# Antibody Fv design against a Stappia HdeA/HdeB family protein

The target is an HdeA/HdeB family protein from Stappia.

Target sequence: MICRTMIAAATGLVLSASSLLAMPDASTMKRLETVAFYIGAIDHCRIDVETDRLEAYFLKYDALEPVTWGAVERAMSQGAFIRHQPGSSHCGLVERIMRAEGIID

Starting Fv, with each chain numbered sequentially: VH: EVQLVESGAEVKKPGSSVKVSCKASGGTFNSYTLSWVRQAPGQGLEWMGRIIVIINITRYAQKFQGRVTITADESTSTAYMELSSLRSEDTAVYYCARHSQGIMPWYPAYWGQGTTVTVSS VL: QSALTQPASVSGSLGQSVTISCTGTSSDIGGKRYISWYQQHPGKAPNLMIYDSNRSSGVSNRFSGSKSGNTASLTISGLQAEDEADYYCSSGLFLSPEVFGGGTKLTVL

Predicted starting complex, target first:
Amino acid sequence: MICRTMIAAATGLVLSASSLLAMPDASTMKRLETVAFYIGAIDHCRIDVETDRLEAYFLKYDALEPVTWGAVERAMSQGAFIRHQPGSSHCGLVERIMRAEGIID
Amino acid sequence: EVQLVESGAEVKKPGSSVKVSCKASGGTFNSYTLSWVRQAPGQGLEWMGRIIVIINITRYAQKFQGRVTITADESTSTAYMELSSLRSEDTAVYYCARHSQGIMPWYPAYWGQGTTVTVSS
Amino acid sequence: QSALTQPASVSGSLGQSVTISCTGTSSDIGGKRYISWYQQHPGKAPNLMIYDSNRSSGVSNRFSGSKSGNTASLTISGLQAEDEADYYCSSGLFLSPEVFGGGTKLTVL
């Protein structure tokens, strides 16, 4: 959509209405990318996440749509890159965010 | 291209366990999603479970819940499937399969050659 | 657990077209789950042919997939001898369990 992308704005060609409708708005995308970054840390922070709750979270925000998922996957990879220790302030933040988003209790 | 190489054939007794390996090459292993699918002689494909390596999240088919464990070792780019309490009905070819990535991530796309596991008394 | 229903066998003559059906519940096919089709020759691993309505890389345009209601369909046109194989549909959603159909043996006459 936007381009390089995204083009959106750039031409007299009509972007497919279904492509535009499939994209979440900008604030939802920012939320998903931010949360996904912290989801990338759950393994090295040793945070137990139930698969059903993670699935429900992604479905709630339509994160499984192809273009949206690409951004989510990249954010998780970025969050997994620097491995923080369990008990660190970073892993404490990850846990608080997972709880605030309803991914864990 | 992604290549998946599975461990060799196994013959097991009922009640024992088997652990099949699946070594990946040609990509970034920790970004992979991998499924295990089995096929009994003359039968169809049966999905057993899946691991999302980067976040170490697994999902198992209910039929195998409690008997199957799927793991991954990033340092060797190898996934493992362990099936315990084997019965003769577990005789099958066991495939590992890597899901596609990026825009179209939802299906097993690249398959290993299969590992034959025979369970006999 | 819901299974995807496929005919046990279908047949067609060289050069003709065949359609293989895959029927499930609305939760298996009618929702936002992605439908895939696999070809398997004897003694070989399955090969991905169709994901949703798209052909996998290198797959002939003789293969096409579609979905309507609770039924997905694989259509093979211009049948060739090498199309004789087993065909499986599957239904997947990222974190949910995958479901495979029972398989369809295609015989080319």

All structures here are predictions, and every effect on binding is computed from them rather than measured.

## CDR-H2 and CDR-L3 around target T51

Trial 1 makes the substitution H:I57->Y in CDR-H2 (H: and L: mark the binder's heavy and light chains, and target residues have no prefix). The isoleucine rests against target V49 and T51. The variant ranks worse than the starting design, which remains the current lead. No reliable pose emerges for it, so the tyrosine's contacts are unknown. A large ring with a polar tip may fit poorly in a spot that holds a compact aliphatic group.

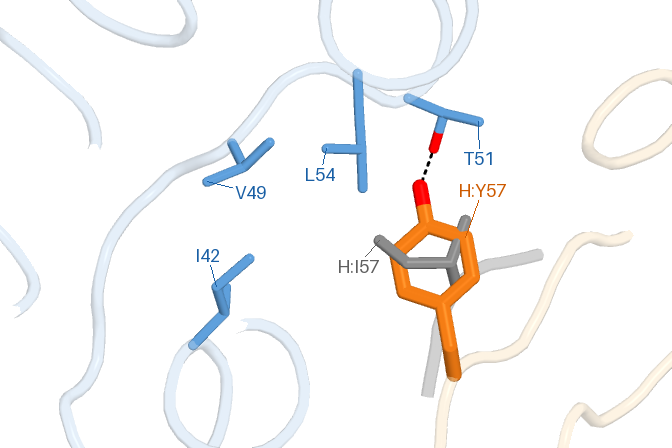
H:I57->Y is shown with the old side chain in gray, the new one in orange, and target I42, V49, T51 and L54 in blue. Only one of the repeated predictions is pictured each time, with dashes for its possible hydrogen bonds; some don't hold up in repeat predictions, and the text doesn't count them.

Trial 2 tests L:L95->V in CDR-L3, where the leucine touches T51, L54, E55 and F58 on a target helix. The substitution is predicted to be helpful, and this design becomes the current lead. Valine stays against T51 and E55 and adds a backbone hydrogen bond to E55, while the neighboring L:F94 gains packing on L54 and E55. The backbone hydrogen bond from H:T58 to T51 and the salt bridge from H:R59 to E55 are lost. The shorter side chain probably lets the loop settle more snugly on the helix, outweighing those losses.

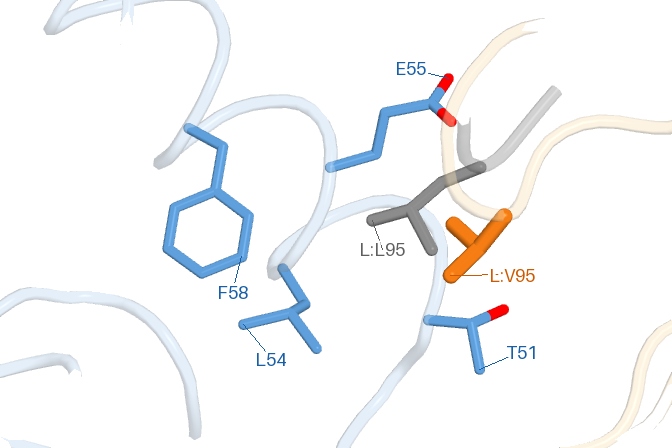
L:L95->V is shown beside target T51, L54, E55 and F58.

Trial 3 introduces H:I57->S, replacing an isoleucine that now touches only T51. The design ranks far worse than the current lead, and the complex cannot be modelled with confidence. Serine offers little nonpolar surface to the methyl group of T51. Since tyrosine also does poorly here, the position seems to suit a hydrophobic side chain of medium size.

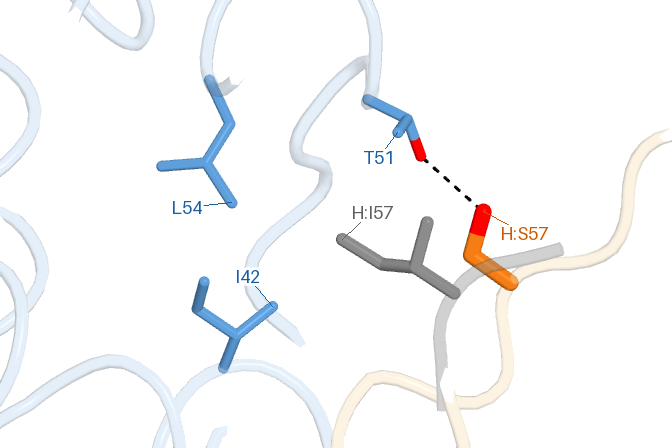
H:I57->S appears with target I42, T51 and L54.

In trial 4, H:I55->N changes a CDR-H2 residue that lies against target I39, G40 and I42. The change is predicted to be very harmful, and it leaves the binder's placement uncertain. A glycine in a helix leaves a shallow hollow that a partner's side chain can fill. Asparagine is close to isoleucine in size, but its amide would probably shed water there without finding good hydrogen-bond partners.

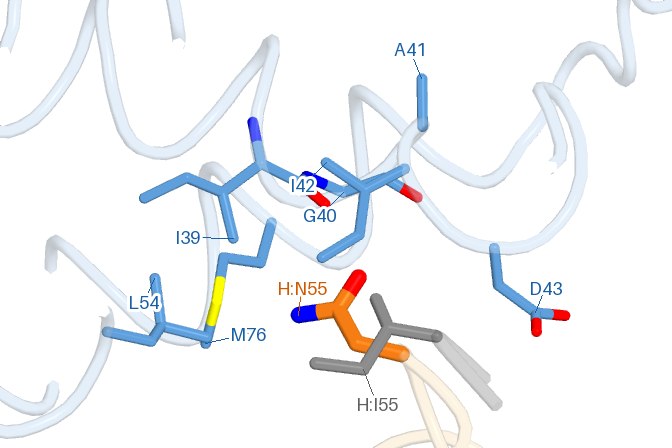
H:I55->N is drawn among target residues including I39, G40, I42, D43 and M76.

Trial 5 makes L:F94->D in CDR-L3. The phenylalanine contacts target L54, E55, F58, L64 and W69, and forms a backbone hydrogen bond to E55. This variant ranks far worse and has no dependable pose. The likely cost is twofold: a broad, mostly hydrophobic patch loses the ring that covers it, and a negative charge arrives next to E55.

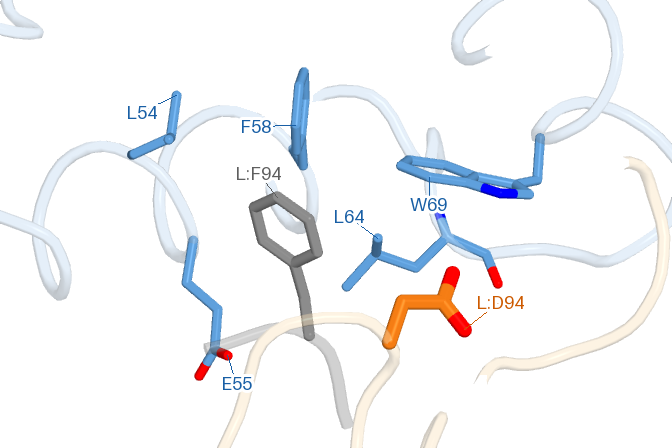
L:F94->D is overlaid on the current lead's pose, with target L54, E55, F58, L64 and W69.

## CDR-H3 and CDR-L1 along the target's L64–P66 loop

Trial 6 brings H:W106->F to CDR-H3, where the tryptophan in the current lead leans on target W69. The design ranks better and takes over as the current lead, carrying L:L95->V with it. Phenylalanine keeps the W69 contact and also meets L64, and elsewhere H:I57 picks up I42. The smaller, wholly nonpolar ring plausibly sits more easily between L64 and W69 while preserving aromatic packing.

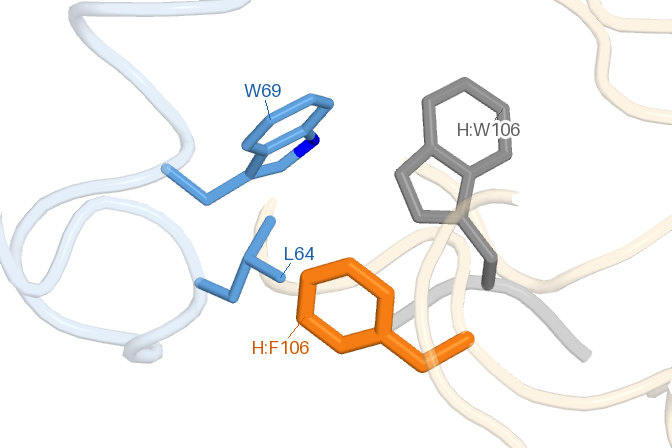
H:W106->F is shown next to target L64 and W69.

Trial 7 tests L:K32->R in CDR-L1. The lysine lies along target L59 and forms a salt bridge with E65. The substitution is predicted to be harmless but no real gain, so the current lead keeps lysine. Arginine retains those interactions and adds a salt bridge to D62 and a hydrogen bond to the L59 backbone, while H:I57 loses I42. Either long cation appears to serve this acidic stretch, and the extra polar contacts may do little more than repay the cost of displacing water.

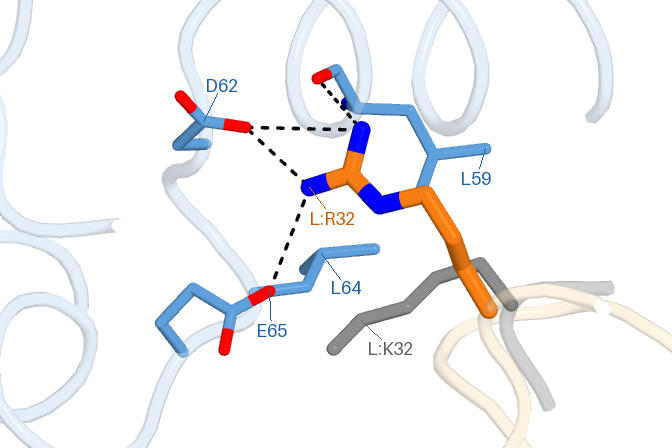
L:K32->R appears with target L59, D62, L64 and E65.

In trial 8, H:M104->P replaces a CDR-H3 methionine that touches target P66. The variant ranks about level with the current lead and is not carried forward. Proline also touches P66, and L:Y34 gains a contact with that residue. The loop apparently tolerates proline's restricted backbone, and a small nonpolar surface seems to be enough here.

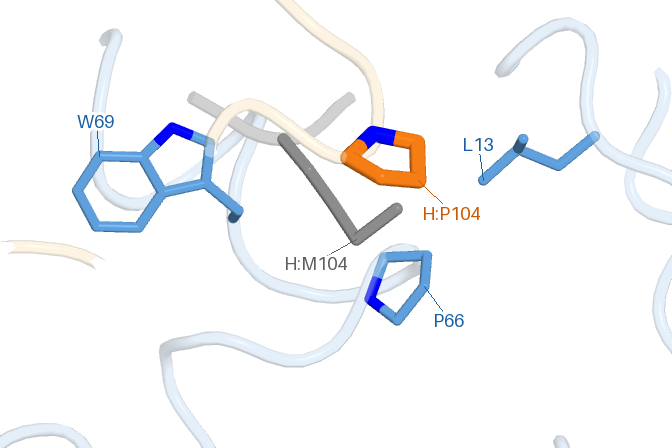
H:M104->P is drawn with target L13, P66 and W69.

## CDR-L3 at target E55 and CDR-H3 at target P66

Trial 9 applies L:V95->L, restoring the starting residue in a design that now has H:F106. The valine sits against T51 and E55, with a backbone hydrogen bond to E55. The reversal ranks far worse. Leucine touches T51, L54 and E55 but lacks the hydrogen bond. L:F94 loses L54, and L:K32 loses both L59 and its salt bridge to E65. New contacts from H:I54 to S77 and from H:R59 to T51 evidently do not compensate. In line with trial 2, the longer side chain seems to compete with L:F94 for L54 and shift the light chain on the target.

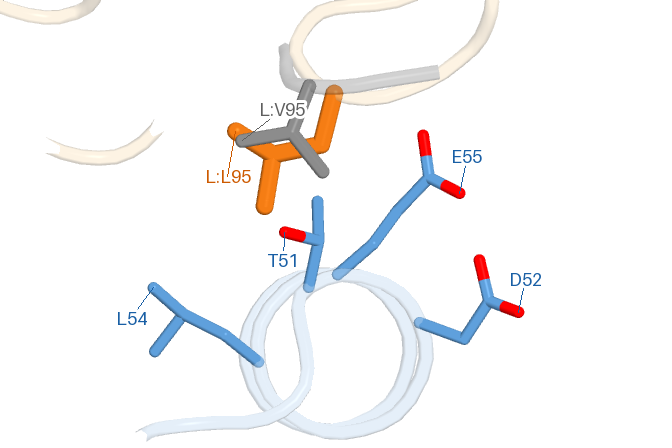
L:V95->L is shown against target T51, D52, L54 and E55.

Trial 10 makes H:M104->L, again changing the methionine that meets P66. The ranking is essentially unchanged, and the current lead stands. Leucine makes the same contact. Methionine, proline and leucine all fare alike, which suggests that the exact shape of this nonpolar side chain matters little.

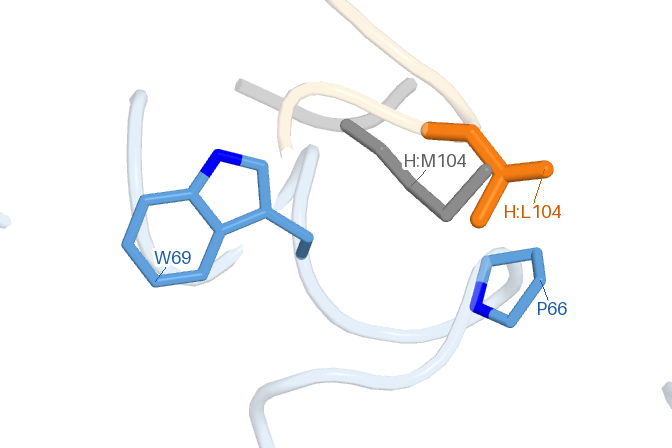
H:M104->L appears beside target P66 and W69.

Trial 11 tests L:L93->Y in CDR-L3, where the leucine nestles among target E55, L59 and L64. This substitution is predicted to be strongly harmful. Tyrosine keeps only L59. In addition, L:Y34 loses its hydrogen bond to the L64 backbone, L:K32 leaves L59, and H:I57 leaves I42. The backbone hydrogen bond from H:T58 to T51 and the salt bridge from H:R59 to E55 return. Both belong to the starting design, so the bulky ring may push the Fv out of its improved seating and partway back toward the original one.

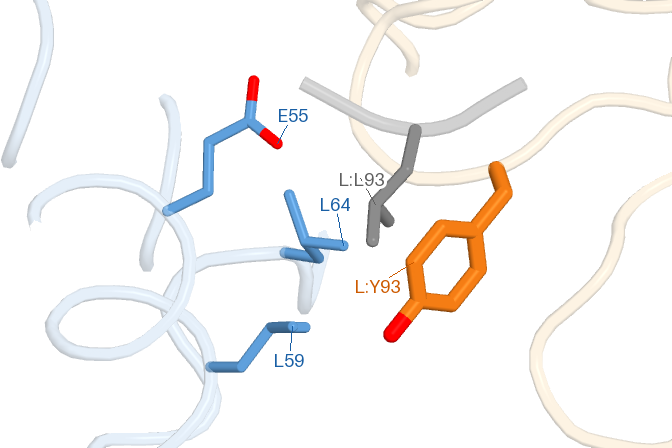
L:L93->Y is drawn with target E55, L59 and L64.

In trial 12, H:I103->T alters another CDR-H3 residue that rests on P66. The change is predicted to be harmless, with no clear benefit, and is not kept. Threonine maintains the P66 contact. Like isoleucine it branches at the beta carbon, and its methyl group probably supplies the little packing needed while its hydroxyl can stay in water.

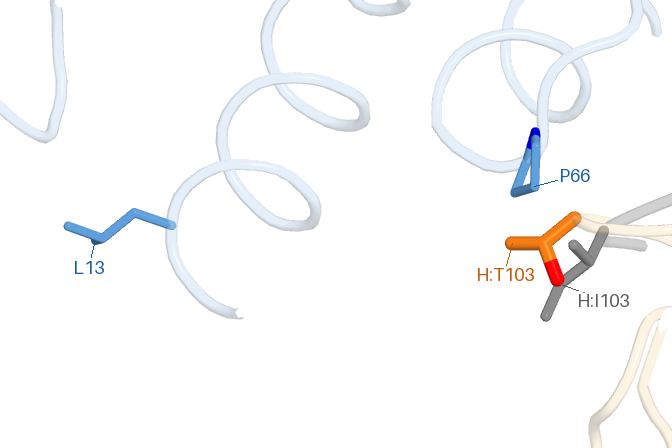
H:I103->T is shown near target L13 and P66.

Trial 13 introduces L:L93->D at the leucine that contacts E55, L59 and L64. The design ranks far worse, and its pose is too uncertain for contacts to be read. Aspartate presumably gives up packing with the target leucines and repels E55. Together with the tyrosine result, this points to a site that selects for both moderate size and nonpolar character.

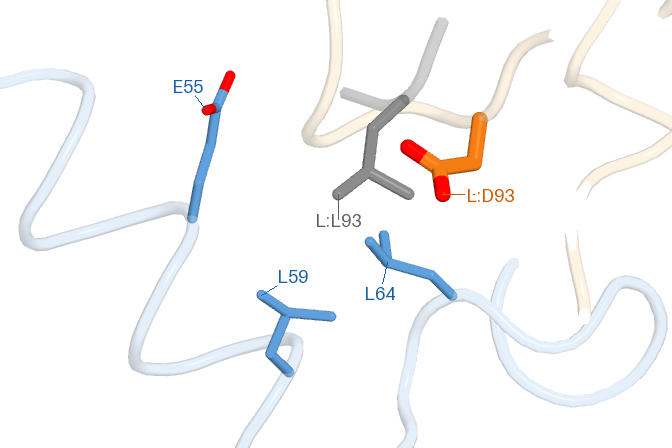
L:L93->D appears among target E55, L59 and L64.

## Polar side chains of CDR-H2 and CDR-L1

Trial 14 makes H:T58->R in CDR-H2, where the threonine only grazes target T51. The variant ranks about the same, so the current lead is retained. Arginine likewise just brushes T51 and forms no salt bridge. The side chain probably points away from the target, so its charge gains little from the acidic residues on that helix.

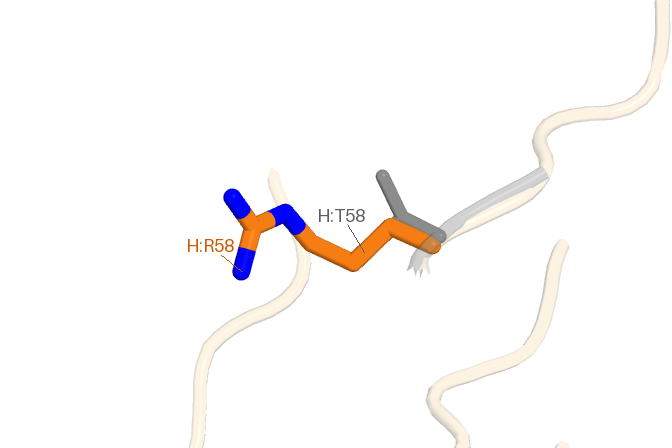
H:T58->R is shown with no target residue near enough to be drawn.

Trial 15 tests L:K32->G, replacing the lysine that lies on L59 and pairs with E65. The predicted effect is very harmful. Glycine has no consistent contact with the target, and H:I57 loses I42. That same I42 contact disappears at no evident cost in trial 7, so the likelier cause is the missing charge and packing at L:K32, perhaps along with a more flexible loop.

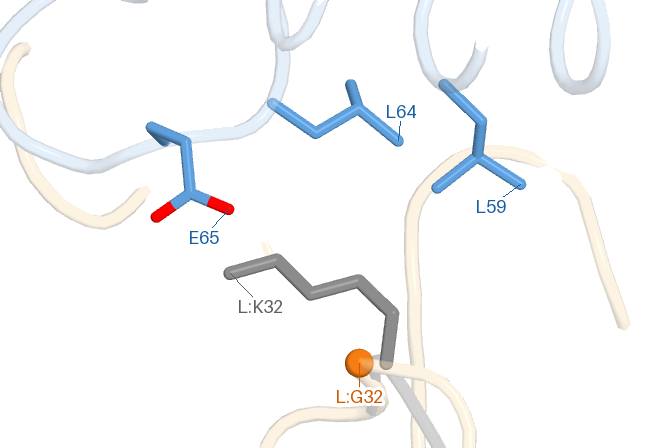
L:K32->G is drawn with target L59, L64 and E65.

## The whole interface

The best design overall is the one from trial 6, which combines L:L95->V with H:W106->F. It ranks far better than the starting design, and its interface is predicted with confidence.

Final sequence: VH: EVQLVESGAEVKKPGSSVKVSCKASGGTFNSYTLSWVRQAPGQGLEWMGRIIVIINITRYAQKFQGRVTITADESTSTAYMELSSLRSEDTAVYYCARHSQGIMPFYPAYWGQGTTVTVSS VL: QSALTQPASVSGSLGQSVTISCTGTSSDIGGKRYISWYQQHPGKAPNLMIYDSNRSSGVSNRFSGSKSGNTASLTISGLQAEDEADYYCSSGLFVSPEVFGGGTKLTVL

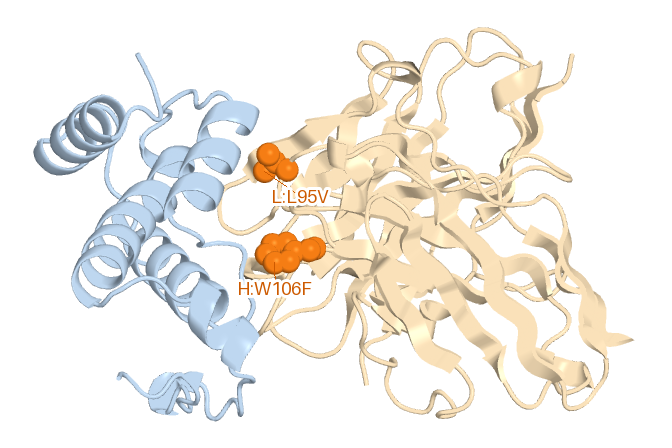
The final complex is shown with the target in pale blue, the binder in pale orange, and the side chains changed by L:L95->V and H:W106->F as orange spheres.

The predictions favor a binder that covers the target's hydrophobic surface with closely fitted side chains and meets the nearby acids with polar partners. CDR-L3 is central. It does best with a medium aliphatic residue at L:L93, an aromatic ring at L:F94 spanning L54, F58, L64 and W69, and a small branched residue at L:V95, while L:F94 through L:S96 make backbone hydrogen bonds to E55. Alongside it, H:F106 suits L64 and W69 better than tryptophan does. In CDR-H2, aliphatic side chains are favored at H:I55, against I39, G40, I42 and M76, and at H:I57, against I42 and T51.

At L:K32, the predictions favor a long positive side chain, lysine or arginine, that can reach E65. The modelled interface also pairs H:N56 with D43, H:R59 with D52 and L:Y34 with the L64 backbone, though no trial changes those residues. H:T58, H:I103 and H:M104 accept the substitutions tried without improving.

The changes to avoid, by these predictions, are acidic residues at L:L93 and L:F94, extra bulk at L:L93, L:V95 and H:I57, small polar residues at H:I55 and H:I57, and removal of the L:K32 side chain.